# Designing a nanobody against a Bacteroidales head decoration protein

The target was a head decoration protein from Bacteroidales.

Target sequence: MNNYSTKKEYQYMPFIIRELEDKAGGGSIAMADLDKSVSDSVAPGFFVGRDTKGLYHLLVAAVLFANAAADATSYQVKKNSQFKVGQFVTSGDVVGVKAYAITAIDRSNPQYDVITVGTSLGKALSEGKTLHQVKAEDAAGGKSELLYAPYGVAKNEIDLTKSHAETGISLRGSYNVANMAYGAPKVFRDALPMMRFED

Starting nanobody (both chains numbered sequentially, with no antibody scheme): EVQLVESGGGVVQPGGSLRLSCVASRIISSSDDMAWYRQTPGNQRDWLATISGRLSGWYADSVKGRFTVSRDNAKNTVYLQMNSLRPEDTALYYCRDEDYDYWGQGTLVTVSS

All structures and outcomes here were predicted by computation, and none was measured.

## 1. D33N and R96Q

Together, D33N and R96Q were predicted to destabilize the complex severely. In the starting design, Asp33 of CDR1 hydrogen-bonded to target Ser126, while Arg96 of CDR3 sat near the like charge of target Lys123. Removing that repulsion might have helped, but the mutant could not be placed reliably on the target. Asparagine can still hydrogen-bond, so the loss of Asp33's charge was one possible cause.

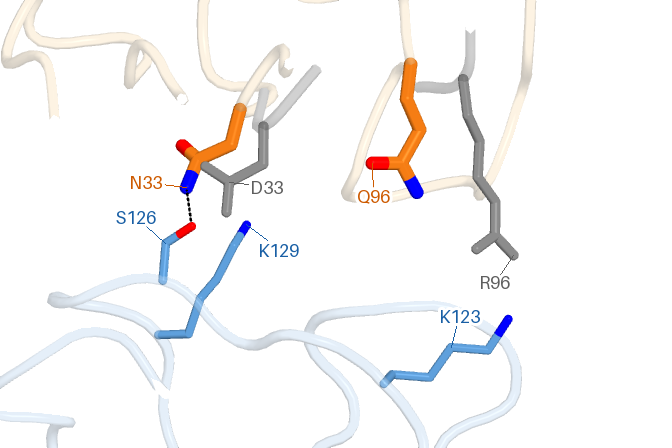
D33N and R96Q near target Lys123, Ser126 and Lys129, with old side chains in gray, new ones in orange and target residues in blue. The close-ups each come from a single predicted structure, whose polar contacts are dashed; the discussion ignores those that don't recur across predictions.

## 2. D99Y and D101F

Computed binding went down sharply with D99Y and D101F, both in CDR3. Asp99 had formed a salt bridge with target Lys129, and Asp101 had rested against target Val95. Phenylalanine looked a reasonable neighbor for valine, but tyrosine could not replace the ionic pair. With no dependable binding mode, neither change could be blamed alone.

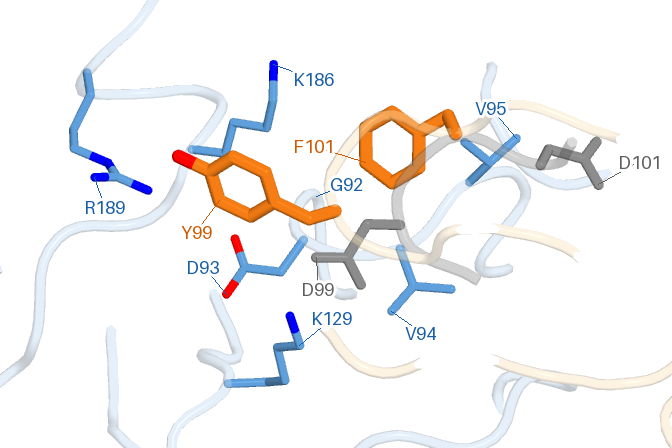
D99Y and D101F with target Gly92 to Val95, Lys129, Lys186 and Arg189.

## 3. S52E and Y100D

The mutant carrying S52E and Y100D was predicted to form a much less stable complex. Ser52 in CDR2 had only grazed target Ser126, and Tyr100 in CDR3 had lightly brushed target Val95 and Lys186. Such marginal contacts did not explain why the model lost its hold on the site, although a glutamate at 52 might have been repelled by target Glu127.

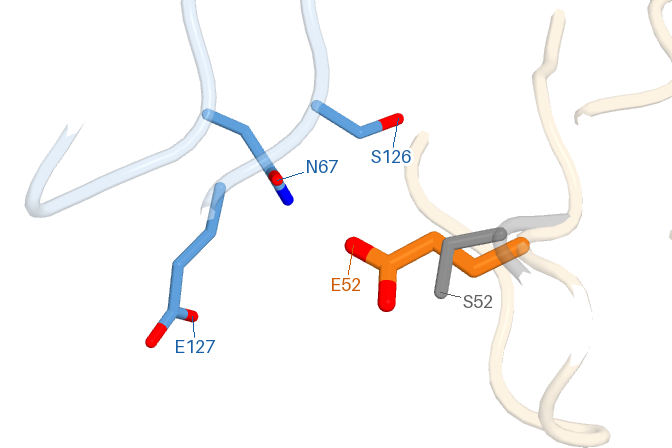
S52E beside target Asn67, Ser126 and Glu127.

## 4. E98Y and D101S

E98Y with D101S sent computed binding far down. In CDR3, Glu98 had skimmed target Val94, Val95 and Ala124, while Asp101 lay against the same Val95. Tyrosine added bulk at one position and serine removed some at the other, perhaps spoiling the fit around the valines. The resulting placement was too uncertain to confirm this.

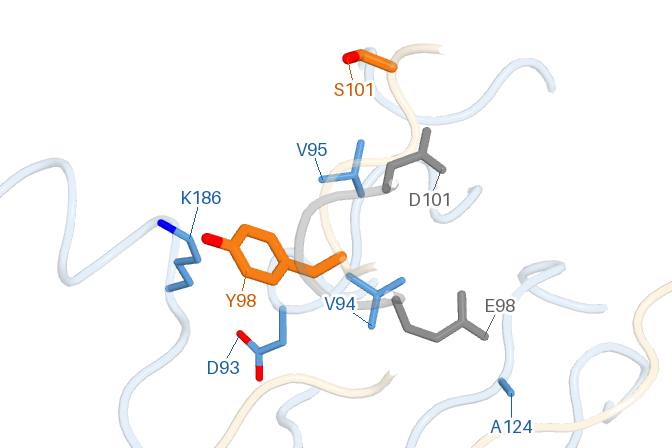
E98Y and D101S with target Asp93, Val94, Val95, Ala124 and Lys186.

## 5. S52Y and E98A

A large predicted destabilization followed S52Y and E98A. The binder's Ser52 had made only glancing contact with target Ser126, as had Glu98 with target Val94, Val95 and Ala124. No credible arrangement emerged for the mutant. A tyrosine may have been too big for the serine's space, though trimming Glu98 could also have mattered.

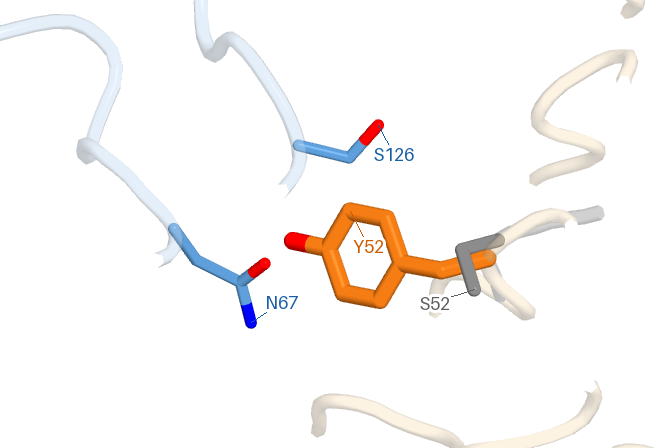
S52Y next to target Asn67 and Ser126.

## 6. T50R and R96N

T50R and R96N left computed binding essentially unchanged. In CDR2, Thr50 had brushed target Ala124 and Ser126, whereas Arg50 brushed only Ala124. Asn96 removed the like charge near target Lys123 and made no lasting contact of its own.

Elsewhere, target Lys129 gained a hydrogen bond from the binder's Ser31 backbone and a salt bridge with its Asp33, and the binder's Tyr100 hydrogen-bonded to target Lys186. However, Trp58 in CDR2 lost its packing against target Ala68 and Ala69 and its hydrogen bond to Ser126. The gains and losses apparently canceled, and the starting design remained the current lead.

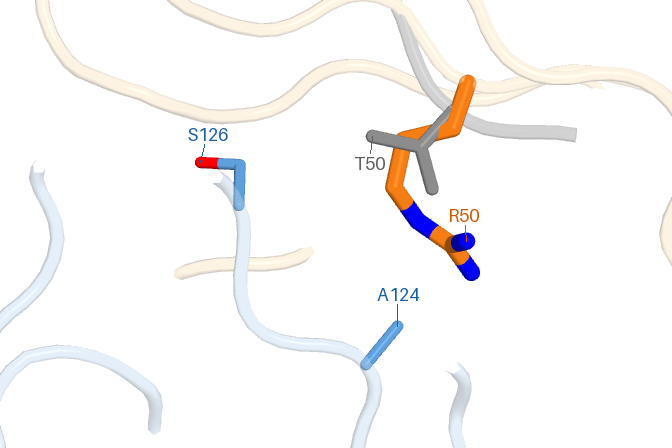
T50R beside target Ala124 and Ser126.

## 7. S52V and R96K

With S52V and R96K, computed binding went down steeply, and the nanobody had no well-defined position. Lysine preserved the positive charge that the binder's Arg96 had held near target Lys123. Valine replaced the small, polar Ser52 at the edge of target Ser126 with a branched, nonpolar group. The old contacts offered no clear reason for so large a drop.

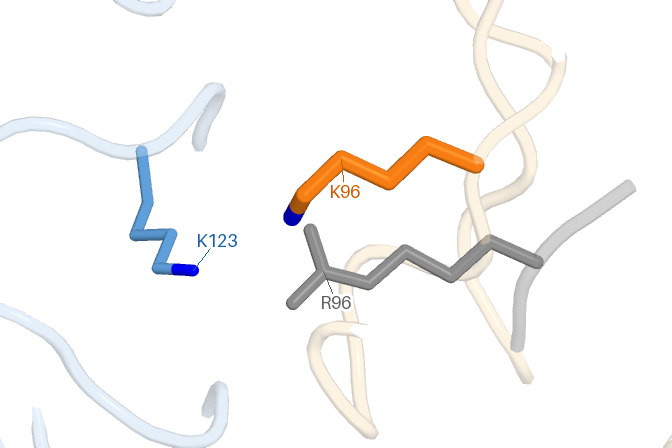
R96K near target Lys123.

## 8. E98Q and Y100D

E98Q and Y100D were predicted to stabilize the complex. Where the binder's Glu98 had merely skimmed the surface, Gln98 hydrogen-bonded to the backbone of target Ala124. A neutral amide can donate as well as accept hydrogen bonds, and it plausibly suited this rather nonpolar spot better than a carboxylate. Asp100 kept a faint contact with target Val95 but no longer reached Lys186, and the binder's Asp33 gained a salt bridge to target Lys129.

This mutant became the current lead, with the credit shared between both changes. Since Y100D was tolerated here, S52E became the likelier culprit in mutant 3.

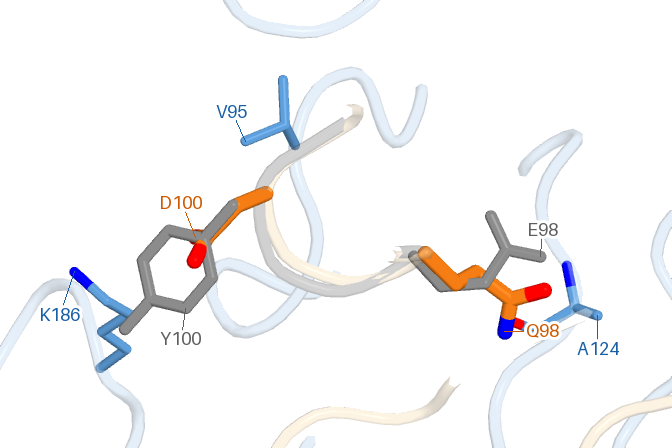
E98Q and Y100D with target Val95, Ala124 and Lys186.

## 9. S52V and D100E

Adding S52V and D100E to the current lead was predicted to destabilize the complex greatly. The binder's Ser52 and Asp100 had been peripheral, grazing target Ser126 and Val95 respectively, yet the mutant found no convincing orientation. D100E only lengthened an acidic side chain. Glutamate, tyrosine and valine at 52 had now all accompanied large losses, suggesting that this position needed something small.

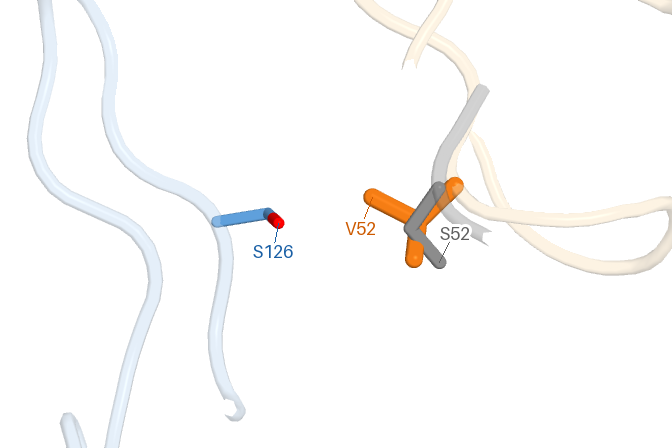
S52V beside target Ser126.

## 10. R96K and D101W

Computed binding went up with R96K and D101W. The binder's Asp101 had contacted only target Val95, but Trp101 spread across Val95, Gly96 and Gly142. Glycines leave the backbone exposed, which can make a good seat for a flat indole ring. Lys96 lightly touched target Val95, without the close approach to Lys123 that arginine had made.

The interface also shifted. Framework Trp47 settled against target Ala69, Ala70 and Ala124, while the binder's Asp99 gave up its salt bridge to target Lys129 and its backbone hydrogen bond with Val95. The broader packing seemed to outweigh those losses, and both changes were carried into the current lead. The tolerance of R96K here also pointed toward S52V as the trouble in mutant 7.

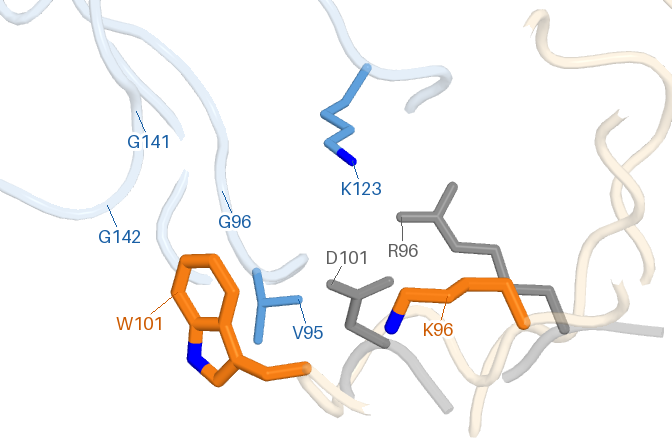
D101W and R96K with target Val95, Gly96, Lys123, Gly141 and Gly142.

## 11. D99Y and W101M

D99Y and W101M brought a large fall in computed binding, leaving the binding mode unresolved. By now the binder's Asp99 only brushed target Asp93, Val95 and Lys186, so no salt bridge was at stake. Flexible methionine probably could not cover target Val95, Gly96 and Gly142 as Trp101 had. Still, D99Y had also featured in the drop of mutant 2 and may have contributed.

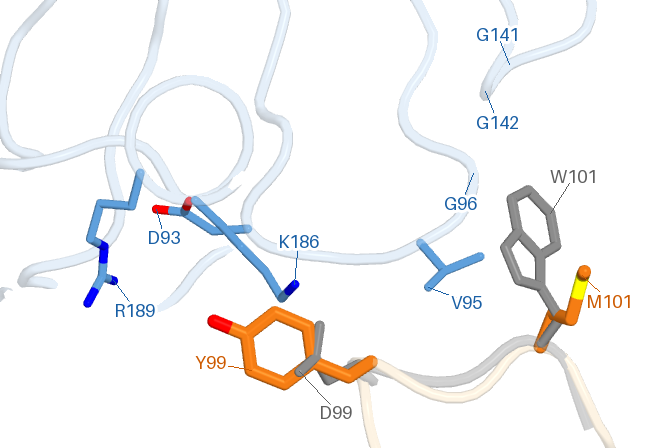
D99Y and W101M with target Asp93, Val95, Gly96, Gly141, Gly142, Lys186 and Arg189.

## 12. W58H and W101L

The pair W58H and W101L was predicted to destabilize the complex heavily. The binder's Trp58 had bridged the target loops Asn67 to Ala69 and Ala124 to Ser126, hydrogen-bonding to Ser126, while Trp101 covered the patch around target Val95. Histidine and leucine both offer less surface. Shrinking both anchors at once probably explained why no trustworthy complex emerged.

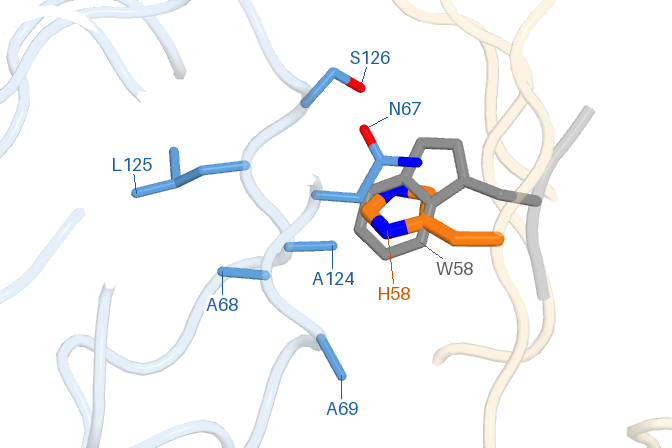
W58H with target Asn67 to Ala69 and Ala124 to Ser126.

## 13. S31L and D33S

Computed binding dropped a long way when CDR1 received S31L and D33S. Ser31 had only just reached target Lys129, but Asp33 had both paired with that lysine and hydrogen-bonded to target Ser126. Serine is shorter and uncharged, and leucine offers a lysine no polar partner. The mutant's placement was uncertain, and the loss of the carboxylate seemed the likelier cause.

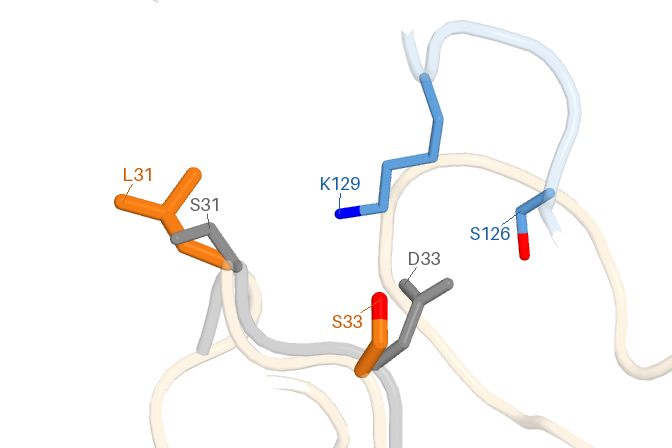
D33S and S31L near target Ser126 and Lys129, with the mutant laid onto the earlier design's pose.

## 14. D100L and W101L

For D100L and W101L, the predicted complex was far less stable. The binder's Leu100 grazed target Val95 much as Asp100 had. Leu101 kept the contact with Val95 but not those with target Gly96 and Gly142, and framework Trp47 came away from target Ala69, Ala70 and Ala124.

The binder's Asp99 regained its salt bridge to target Lys129 and its backbone hydrogen bond with Val95, without making up the loss. This largely reversed the shift seen in mutant 10, suggesting that position 101 needed a broad ring and that hydrophobicity alone was not enough.

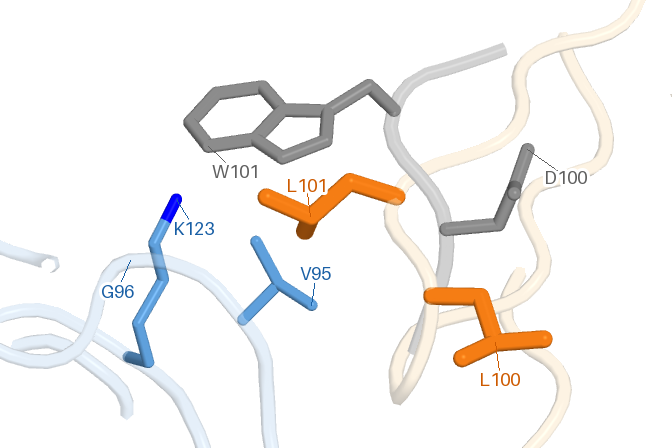
W101L and D100L with target Val95, Gly96 and Lys123, with the old binder laid onto the new pose.

## 15. W58Q and Q98V

W58Q combined with Q98V lowered computed binding drastically, and the model gave no firm placement. Glutamine could offer a hydrogen bond to target Ser126, but not the broad face of the binder's Trp58. In the current lead, Gln98 lay against target Val94 and made a backbone-to-backbone hydrogen bond with Val95. Valine retains those backbone groups, though its branching might have disturbed the fit.

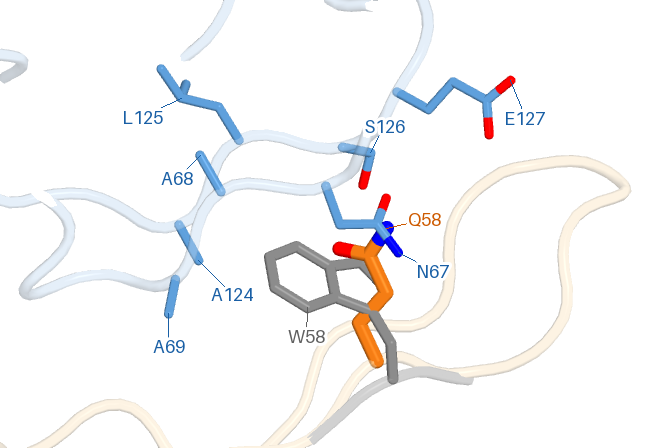
W58Q with target Asn67 to Ala69 and Ala124 to Glu127, with the mutant laid onto the earlier design's pose.

## 16. D33I and W58Y

The complex was predicted to be strongly destabilized by D33I and W58Y. The binder's Asp33 and Trp58 had both hydrogen-bonded to target Ser126. Isoleucine could replace neither that bond nor the salt bridge to target Lys129, and tyrosine offered a smaller ring with its donor in a different place. No reliable model resulted, so whether tyrosine alone would have served remained open.

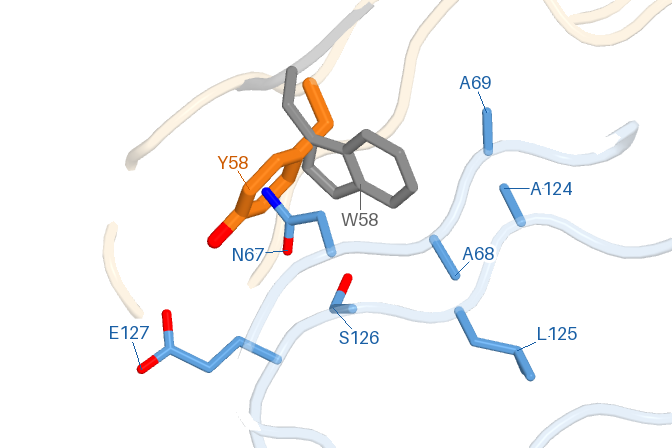
W58Y with target Asn67 to Ala69 and Ala124 to Glu127, with the mutant laid onto the earlier design's pose.

## 17. T50I and W58M

Computed binding went far down with T50I and W58M, both in CDR2, and the nanobody's position was again unclear. Thr50 had only skirted target Ala124 and Ser126, whereas Trp58 had spanned both target loops. Methionine lacks the indole's flat face and its hydrogen-bond donor. Every replacement of Trp58 had accompanied a large drop, which implicated the tryptophan even though it was never changed alone.

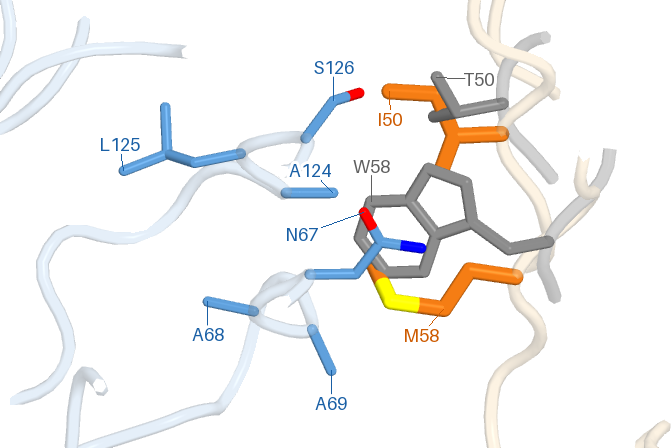
W58M and T50I with target Asn67 to Ala69 and Ala124 to Ser126.

## What this target wants from a binder

The best design overall was mutant 10, carrying R96K, E98Q, Y100D and D101W. Its computed binding was far above that of the start, although its predicted interface was only moderately confident.

Final sequence: EVQLVESGGGVVQPGGSLRLSCVASRIISSSDDMAWYRQTPGNQRDWLATISGRLSGWYADSVKGRFTVSRDNAKNTVYLQMNSLRPEDTALYYCKDQDDWYWGQGTLVTVSS

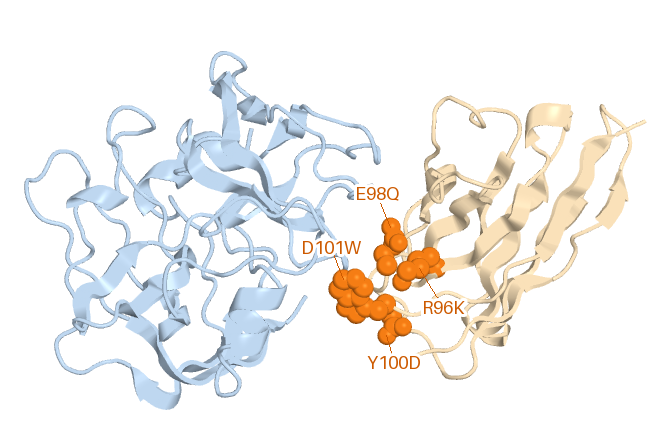
The whole final complex, with the target in pale blue, the binder in pale orange and the side chains that differ from the start as orange spheres.

The predictions favored broad aromatic surfaces laid over target loops rich in small residues. The binder's Trp58 spanned target Asn67 to Ala69 and Ala124 to Ser126, framework Trp47 covered target Ala69, Ala70 and Ala124, and Trp101 lay across target Val95, Gly96 and Gly142.

They also favored a few well-placed polar groups. The binder's Asp33 supplied a carboxylate for target Ser126 and Lys129, and Trp58 hydrogen-bonded to the same serine. A neutral glutamine at 98 fitted against target Val94 while its backbone paired with Val95. Lys96 and Asp100 came along with the gains but made only light contact, and Asp99's salt bridge proved expendable when the packing grew.

Since changes always came in pairs, the cautions are inferences. The predictions argued against smaller side chains in place of Trp58 or Trp101, against removing the charge of Asp33, against anything larger than serine at 52 and, more tentatively, against tyrosine at 99.